Client: The target is a bacterial Fe2OG dioxygenase domain-containing protein.

Target sequence: MTPPITLIGSFVSDTDRLFDDLMDSIEWDERMSSRRTASFGVAYNYSQMQYPSAPMPPPLEALCDKLRSELGFRPNNCLASHYVDGTSSMGFHSDDTAKLASGTGVGIVSLGANRHIIFRNKADSSIELSYELPAGSLLYMPGAMQREWLHAIPKTPSTGGRISLTFRLLI

Starting minibinder sequence: MKKISKENYKRIKKLLDQIKFDLEEIEEVLKKGDVEFIKYYVDSSSKDIKQNLKMILEILEEQ

Predicted structure:
């Protein structure tokens, strides 16, 4: 039994340049201790963080176009998350699907250091699968799997920073 | 006298699930890690747990 994800290892090229450009231009929300965030596009509430609409930077608009070609829908929101080092994490959760356009899901583009994502089955917690998220990769999670799977990015020793670009088509 | 709202229950539940994750991962690291890695993991996780507990109290103060 495996989660019904799509993982493309080389979705984005020139990832070091994109990482540096985003680090130079993004004004990060630092209120969480586990990671920093910024939201672009239509308004989005994440955890306790409320993000108003904001213009999407040109490189992220380009990724939305590329995601349309790959996934069949064009995202209108990107939540950028900065994992400063290995102490940054994301605990087990399922994404809220109430505001996703029907038949869509969540696309995650990873930049910077490799991190692992762990999927845990809700019905049988002994079922866990780990996947690498290397720089330039695309992970797609269909909205339907959020009912059956939890996912997390655990802490890890001695690693550099990672940017997660999480794309959604919000209604 | 005042019951927790459905919305705030969900918010608090997510924070508690993050704390449970940190505790579970400490147990796994304890089985496999060396002392220095266990110290590293526990130290960083305790900061996250403290933050999440503080956020729970803030939600309750709002209601």
């Amino acid at each position: 039994m495996t989660p019904p994800i799509t993982l493309i290892g080389s979705f984005v090229s020139d990832t070091d340049r994109l990482f540096d450009d985003l680090m130079d231009s993004i004004e990060w929300d630092e209120r969480m201790s586990s990671r920093r965030t910024a939201s672009f596009g239509v308004a989005y509430n994440y955890s306790q963080m409320q993000y108003p609409s904001a213009p999407m930077p040109p490189p992220l608009e380009a990724l939305c176009d590329k995601l349309r070609s790959e996934l069949g829908f064009r995202p209108n929101n990107c939540l950028a998350s900065h994992y400063v080092d290995g102490t940054s994490s994301m605990g087990f959760h399922s994404d809220d699907t109430a505001k996703l356009a029907s038949g869509t899901g969540v696309g995650i583009v990873s930049l910077g250091a490799n991190r692992h994502i762990i999927f845990r089955n809700k019905a049988d917690s002994s079922i866990e699968l780990s996947y690498e998220l290397p720089a330039g990769s695309l992970l797609y999670m269909p909205g339907a799997m959020q009912r059956e799977w939890l996912h997390a990015i655990p802490k890890t020793p001695s690693t550099g920073g990672r940017i997660s670009l999480t794309f959604r088509l919000l209604i | 006298m005042k019951k927790i709202s459905k919305e705030n229950y969900k918010r608090i539940k997510k924070l508690l699930d993050q704390i449970k994750f940190d505790l579970e991962e400490i147990e796994e690291v304890l089985k496999k890690g060396d002392v220095e890695f266990i110290k590293y993991y526990v130290d960083s996780s305790s900061k996250d747990i403290k933050q999440n507990l503080k956020m729970i109290l803030e939600i309750l103060e709002e209601q």

Consultant: Every structure and binding outcome discussed here comes from computational prediction, not measurement.

Client: What does tryptophan in place of the binder's Ser44, on helix 2, do?

Consultant: The variant is predicted to bind worse than the starting design. Neither has a reliable placement on the target, so contacts cannot explain the difference. Ser44 stays.

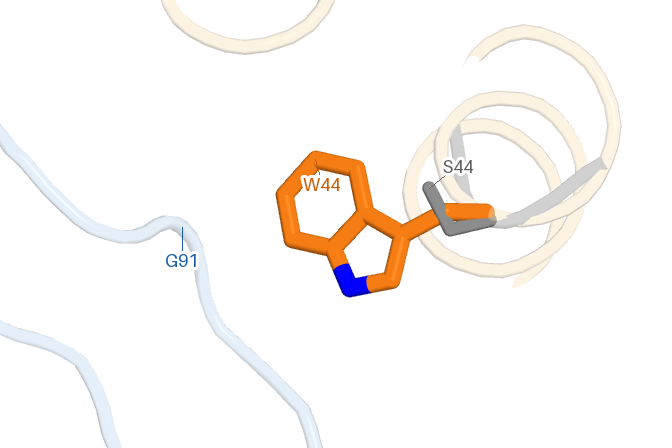
Tryptophan (orange) in place of Ser44 (gray), with target Gly91 (blue) and the old binder laid onto the new pose. These views use one predicted model apiece and draw its polar contacts as dashes; the text goes by what most predictions agree on, which may be fewer bonds.

Client: What about arginine in place of Phe21, on helix 1?

Consultant: This too is predicted to bind worse. It trades an aromatic ring for a flexible, positively charged side chain, but with both binding positions uncertain, I cannot tie the loss to a particular interaction. Phe21 is kept.

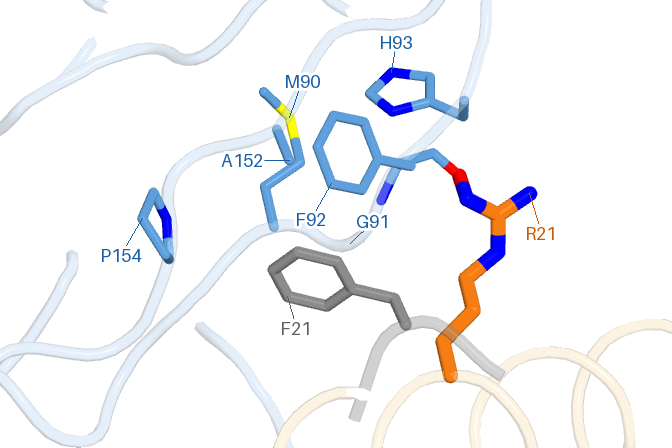
Arginine in place of Phe21, with target Gly91, Phe92, Ala152 and Pro154.

Client: And glutamine in place of Asp48, on helix 2?

Consultant: The prediction is for worse binding, so the starting design stands. Glutamine is longer and lacks aspartate's negative charge, though the binder's placement remains too doubtful to say which change matters.

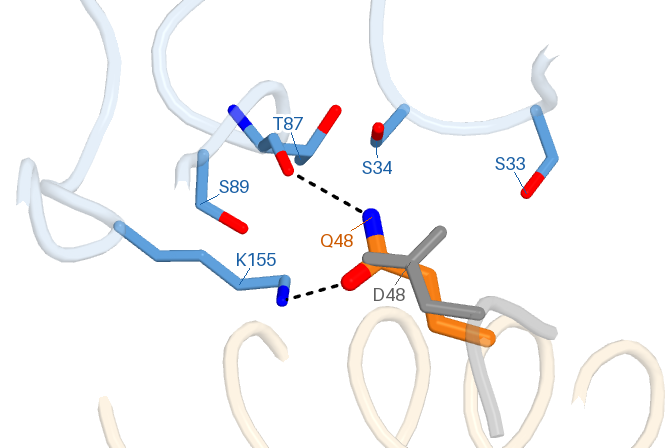
Glutamine in place of Asp48, with target Ser33, Ser34 and Lys155.

Client: How does tryptophan in place of Asp17, on helix 1, fare?

Consultant: It is predicted to bind worse and is set aside. A large ring offers more surface to bury than a small acid does, yet no dependable binding arrangement emerges, leaving the cause open.

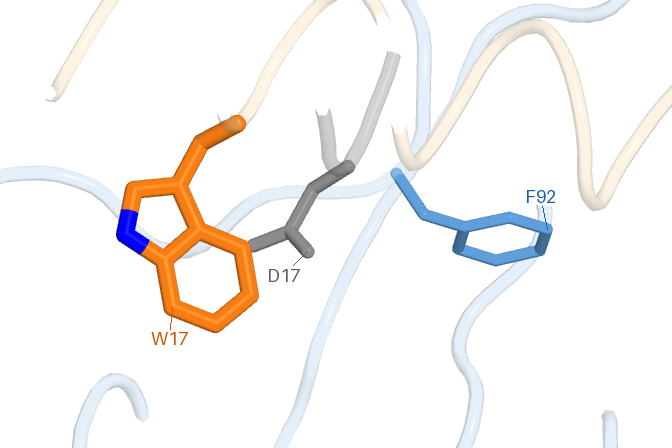
Tryptophan in place of Asp17, with target Phe92.

Client: What happens with serine in place of Gln51, on helix 2?

Consultant: This variant is predicted to bind better and becomes the best design so far. The binder now has a credible placement, with Ser51 just grazing the target loop at Arg31, Met32 and Ser33. Since serine contributes so little contact, a plausible inference is that its small size lets the helix settle beside that loop. What glutamine does there is unclear, so a relieved clash is only a possibility.

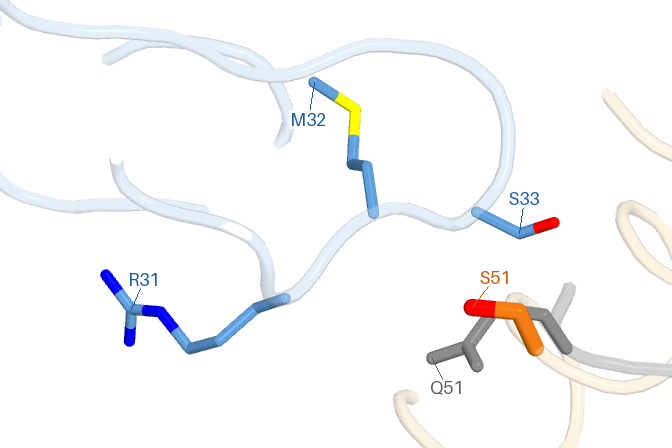
Serine in place of Gln51, with target Arg31, Met32 and Ser33.

Client: With Ser51 carried forward, what does methionine in place of Phe21 do?

Consultant: Predicted binding is about the same. Both side chains rest against target Phe92, suggesting that a flexible hydrophobic group can stand in for the ring. Elsewhere, the salt bridge to target Arg120 passes from binder Glu25 to Glu28, which also comes near the like charge of target Glu128, and binder Ser44 gains a hydrogen bond to the backbone of target Thr87. With no net advantage, Phe21 stays.

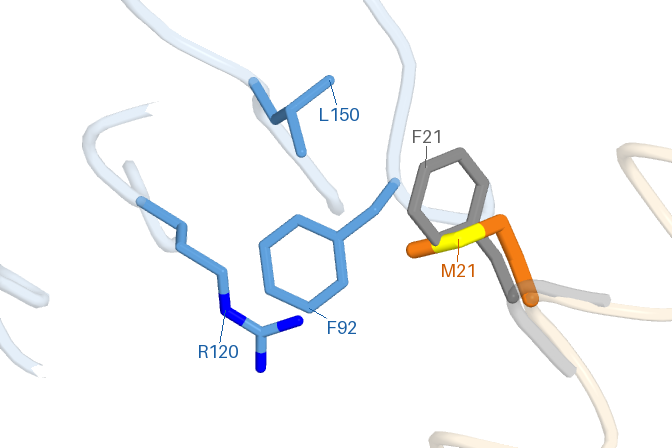
Methionine in place of Phe21, with target Phe92, Arg120 and Leu150.

Client: And serine in place of Asp48?

Consultant: That variant is predicted to bind far worse. In the best design so far, Asp48 hydrogen bonds to target Ser33 and the backbone of Ser34, lies against Ser34, and forms a salt bridge with target Lys155. With serine, the binder no longer has a reliable placement. The carboxylate probably acts as an anchor between two target loops, a job poorly suited to a short, neutral hydroxyl. Asp48 is retained.

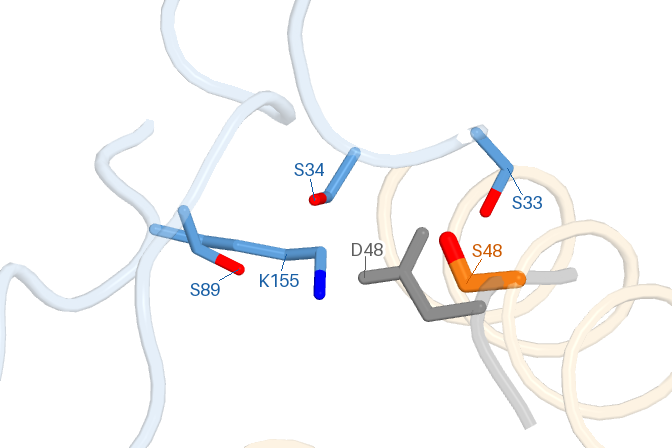
Serine in place of Asp48, with target Ser33, Ser34 and Lys155.

Client: What comes of tryptophan in place of Tyr40, on helix 2?

Consultant: Better binding is predicted, and Trp40 is carried forward. Tyrosine hydrogen bonds to the backbone of target Gly86, Thr87 and Thr156 while leaning on Thr87, Thr156 and Pro157. Tryptophan gives up those bonds but keeps the packing and extends it to target Gly86 and Lys155. Covering these loops with a broader ring appears to be worth more than the lost polar contacts.

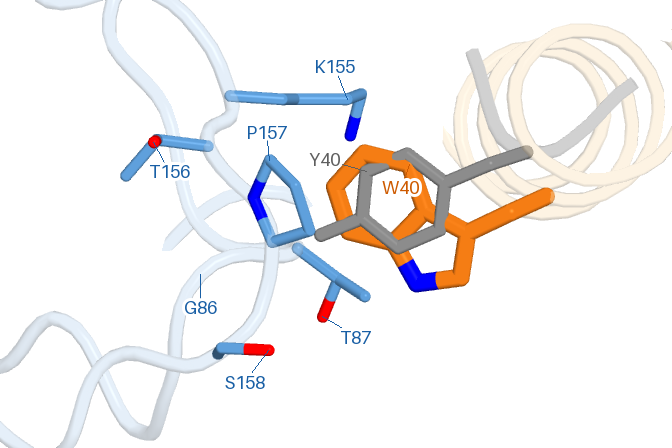
Tryptophan in place of Tyr40, with target Gly86, Thr87, Lys155, Thr156 and Pro157.

Client: How about threonine in place of Asp48?

Consultant: It is predicted to bind far worse, so aspartate stays. Threonine makes a hydrogen bond to target Lys155, but the salt bridge and the contacts with target Ser33 and Ser34 disappear. Binder Ser51 also loses a hydrogen bond to the backbone of Ser33. New contacts from binder Lys14 to target Ser47, and from Phe21 to target Ala152 and Pro154, do not compensate. Glutamine, serine and threonine are all neutral, which suggests that the charge matters here.

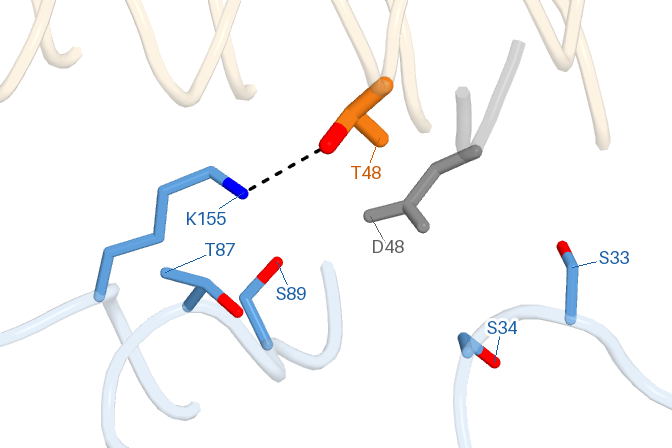
Threonine in place of Asp48, with target Ser33, Ser34 and Lys155.

Client: What does tyrosine in place of Gln18, on helix 1, do?

Consultant: The variant is predicted to bind worse and is dropped. Gln18 sits against target Gly91 and hydrogen bonds to the backbone of Gly91 and Phe92. Tyrosine contacts Gly91 and His93, and binder Lys14 also reaches His93, but those hydrogen bonds are gone. An amide can both donate and accept hydrogen bonds, and its geometry seems to suit this loop's backbone.

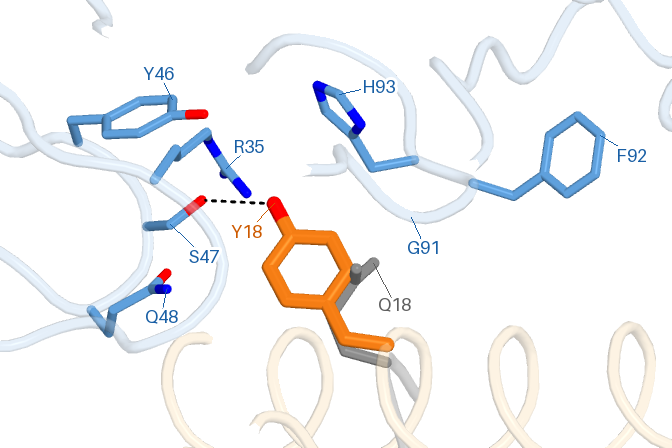
Tyrosine in place of Gln18, with target Gly91, Phe92 and His93.

Client: And leucine in place of Phe21?

Consultant: It is predicted to bind about as well, and Phe21 remains. Leucine only brushes target Phe92, where phenylalanine makes fuller contact. Taken with methionine and arginine, this suggests that the position tolerates different hydrophobic shapes more readily than a positive charge.

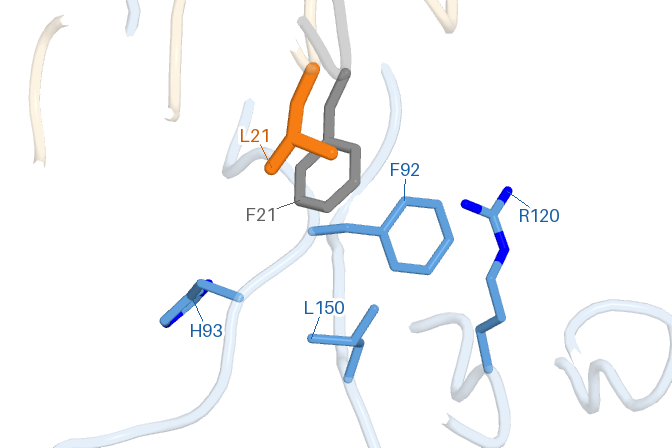
Leucine in place of Phe21, with target Phe92, His93, Arg120 and Leu150.

Client: What about phenylalanine in place of Gln18?

Consultant: Predicted binding is worse, so Gln18 is kept. Like tyrosine, the ring lies against target Gly91 and His93 without glutamine's hydrogen bonds to the backbone. Binder Asp48 also loses its bond to the backbone of target Ser34. Both aromatic variants support the inference that added packing here does not repay the loss of well-placed polar contacts.

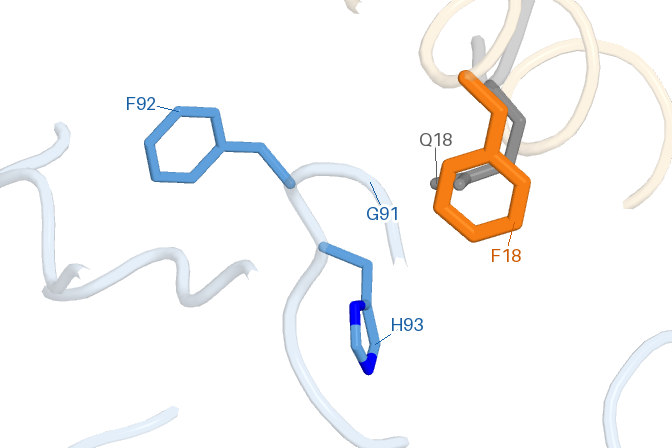
Phenylalanine in place of Gln18, with target Gly91, Phe92 and His93.

Client: How does phenylalanine in place of Lys14, on helix 1, fare?

Consultant: This one is predicted to bind better, and Phe14 joins the best design so far. Lysine has only a glancing contact with target Asp96, whereas the ring settles against target Gln48 and His93. Binder Phe21 also gains contact with target Ala152 and Pro154. The likely benefit is that a little-used position now bridges two loops, with no hydrogen bond sacrificed.

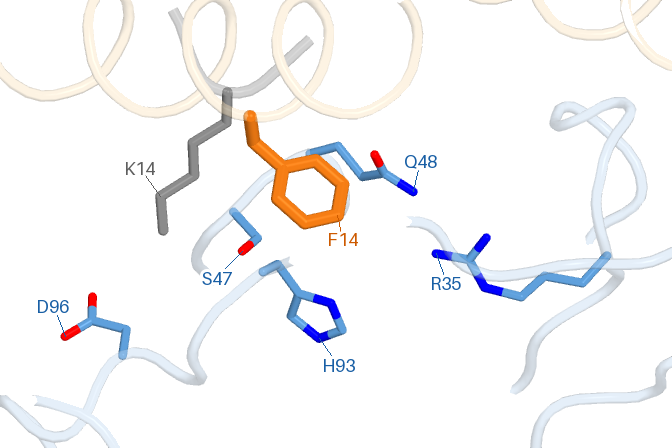
Phenylalanine in place of Lys14, with target Gln48, His93 and Asp96.

Client: What happens with lysine in place of Glu28, on helix 1, together with isoleucine in place of Phe37, on helix 2?

Consultant: The variant is predicted to bind better, and both substitutions are carried forward. Their own contacts do not explain it. Glu28 has no consistent partner, while Lys28 sits near the like charge of target Arg120. Phe37 touches target Pro157, while Ile37 makes no lasting contact. Meanwhile, binder Tyr41 shifts its packing from target Lys155 to Pro157 and hydrogen bonds to the backbone of Lys155, and binder Glu7 loses a hydrogen bond to target Gln50. The Tyr41 rearrangement may help, but neither substitution can be credited alone.

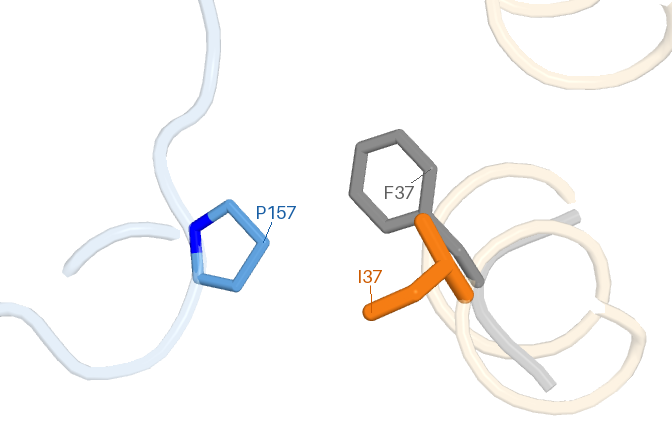
Isoleucine in place of Phe37, with target Pro157.

Client: And leucine in place of Phe14, combined with asparagine in place of Ser51?

Consultant: That combination is predicted to bind worse, and neither substitution is kept. Phe14 now rests on target Ser47 and His93, while leucine meets Gln48 instead. Asn51 turns serine's light touch into a hydrogen bond with target Ser33, but binder Asp48 loses its own bond to that residue. Binder Gln18 also loses its packing against target Gly91 and its bond to the Phe92 backbone. These losses may outweigh the gains, which include a salt bridge from binder Lys28 to target Glu128, though the two substitutions' effects cannot be separated.

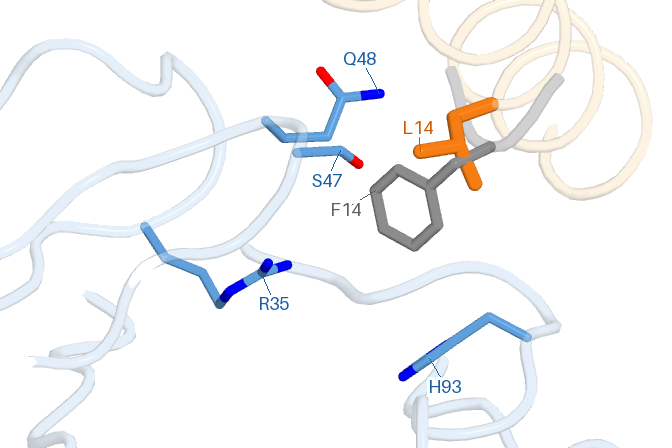
Leucine in place of Phe14, with target Ser47, Gln48 and His93.

Client: What does methionine in place of Phe14 do on its own?

Consultant: Worse binding is predicted, so Phe14 stays. Methionine only skims target Ser47 and lacks the ring's contact with His93. Binder Gln18 again loses part of its hold on target Gly91 and Phe92, and Asp48 loses packing against target Ser33, although the Lys28 salt bridge to target Glu128 appears. The rigid ring may help seat the neighboring interface as well as making its own contacts.

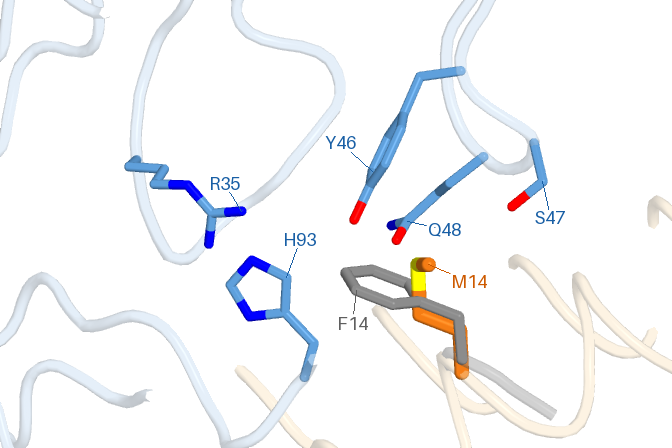
Methionine in place of Phe14, with target Ser47, Gln48 and His93.

Client: And glutamine in place of Phe14?

Consultant: It is also predicted to bind worse and is set aside. Glutamine offers a hydrogen bond to target Ser47 in exchange for the ring's packing against Ser47 and His93. Binder Gln18 loses its bond to the backbone of target Phe92, and binder Met55 loses contact with target Met32. A flat aromatic surface seems to serve this spot better than a flexible chain, polar or otherwise.

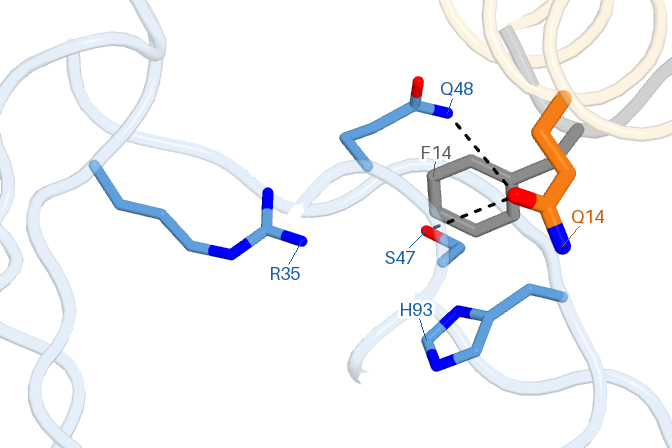
Glutamine in place of Phe14, with target Ser47, Gln48 and His93.

Client: What about leucine in place of Met55, on helix 2?

Consultant: Predicted binding is essentially unchanged, so Met55 remains. Methionine lies against target Met32 and Gln48, while the shorter, branched leucine makes only faint contact with Arg31, Met32 and Met49. Binder Ser51 gains packing against target Ser33 and a hydrogen bond to its backbone, which may offset the loss.

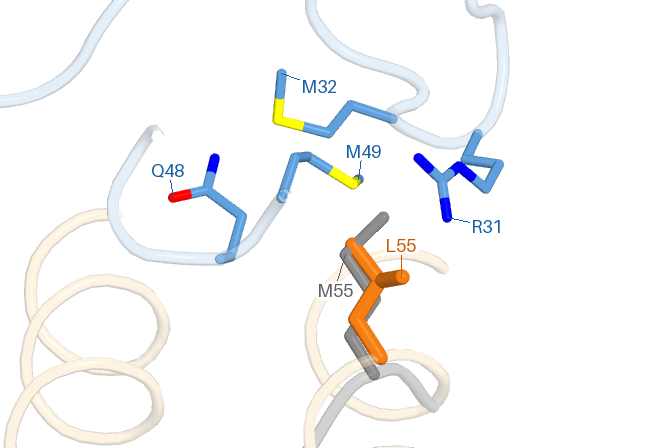
Leucine in place of Met55, with target Arg31, Met32, Gln48 and Met49.

Client: Which design is best overall?

Consultant: The one carrying Phe14, Lys28, Ile37, Trp40 and Ser51. It is predicted to bind far better than the starting design, with a confidently modelled interface.

Its sequence is: MKKISKENYKRIKFLLDQIKFDLEEIEKVLKKGDVEIIKWYVDSSSKDIKSNLKMILEILEEQ

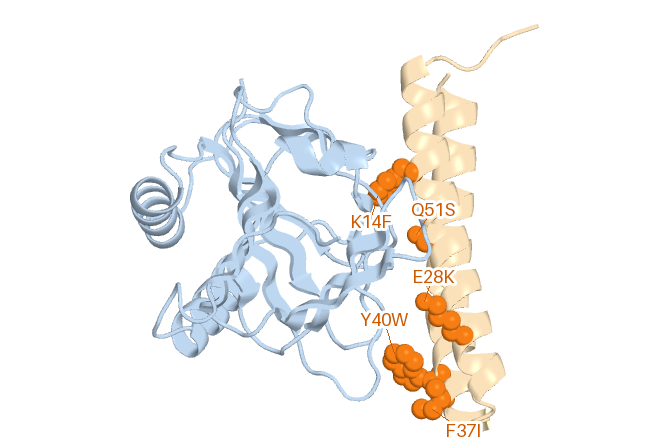
The whole final complex, with the target pale blue, the binder pale orange and the side chains that differ from the start as orange spheres.

Client: What does this target want from a binder?

Consultant: The predictions favor polar anchors flanked by aromatic packing, on a site made mostly of loops. The anchors are binder Asp48, whose carboxylate links target Ser33, Ser34 and Lys155, and binder Gln18, whose amide meets the backbone of target Gly91 and Phe92.

Around them, the predictions favor phenylalanine at binder position 14, against target Ser47 and His93, and tryptophan at 40, across the target loops bearing Thr87 and Pro157, with binder Tyr41 alongside. Position 21, facing target Phe92, accepts phenylalanine, methionine or leucine, and 55 accepts methionine or leucine. Small serines suit 51 and, on less certain evidence, 44. Binder Arg11 adds contact with target Gln48, and Glu24 a salt bridge with target Arg120. Lys28 and Ile37 are supported only as a pair.

The predictions argue most strongly against neutral replacements for Asp48, and also against aromatic rings at 18 or giving up the ring at 14. Arginine at 21 and tryptophan at 17 or 44 are disfavored too, though only assessed in a binder of uncertain placement.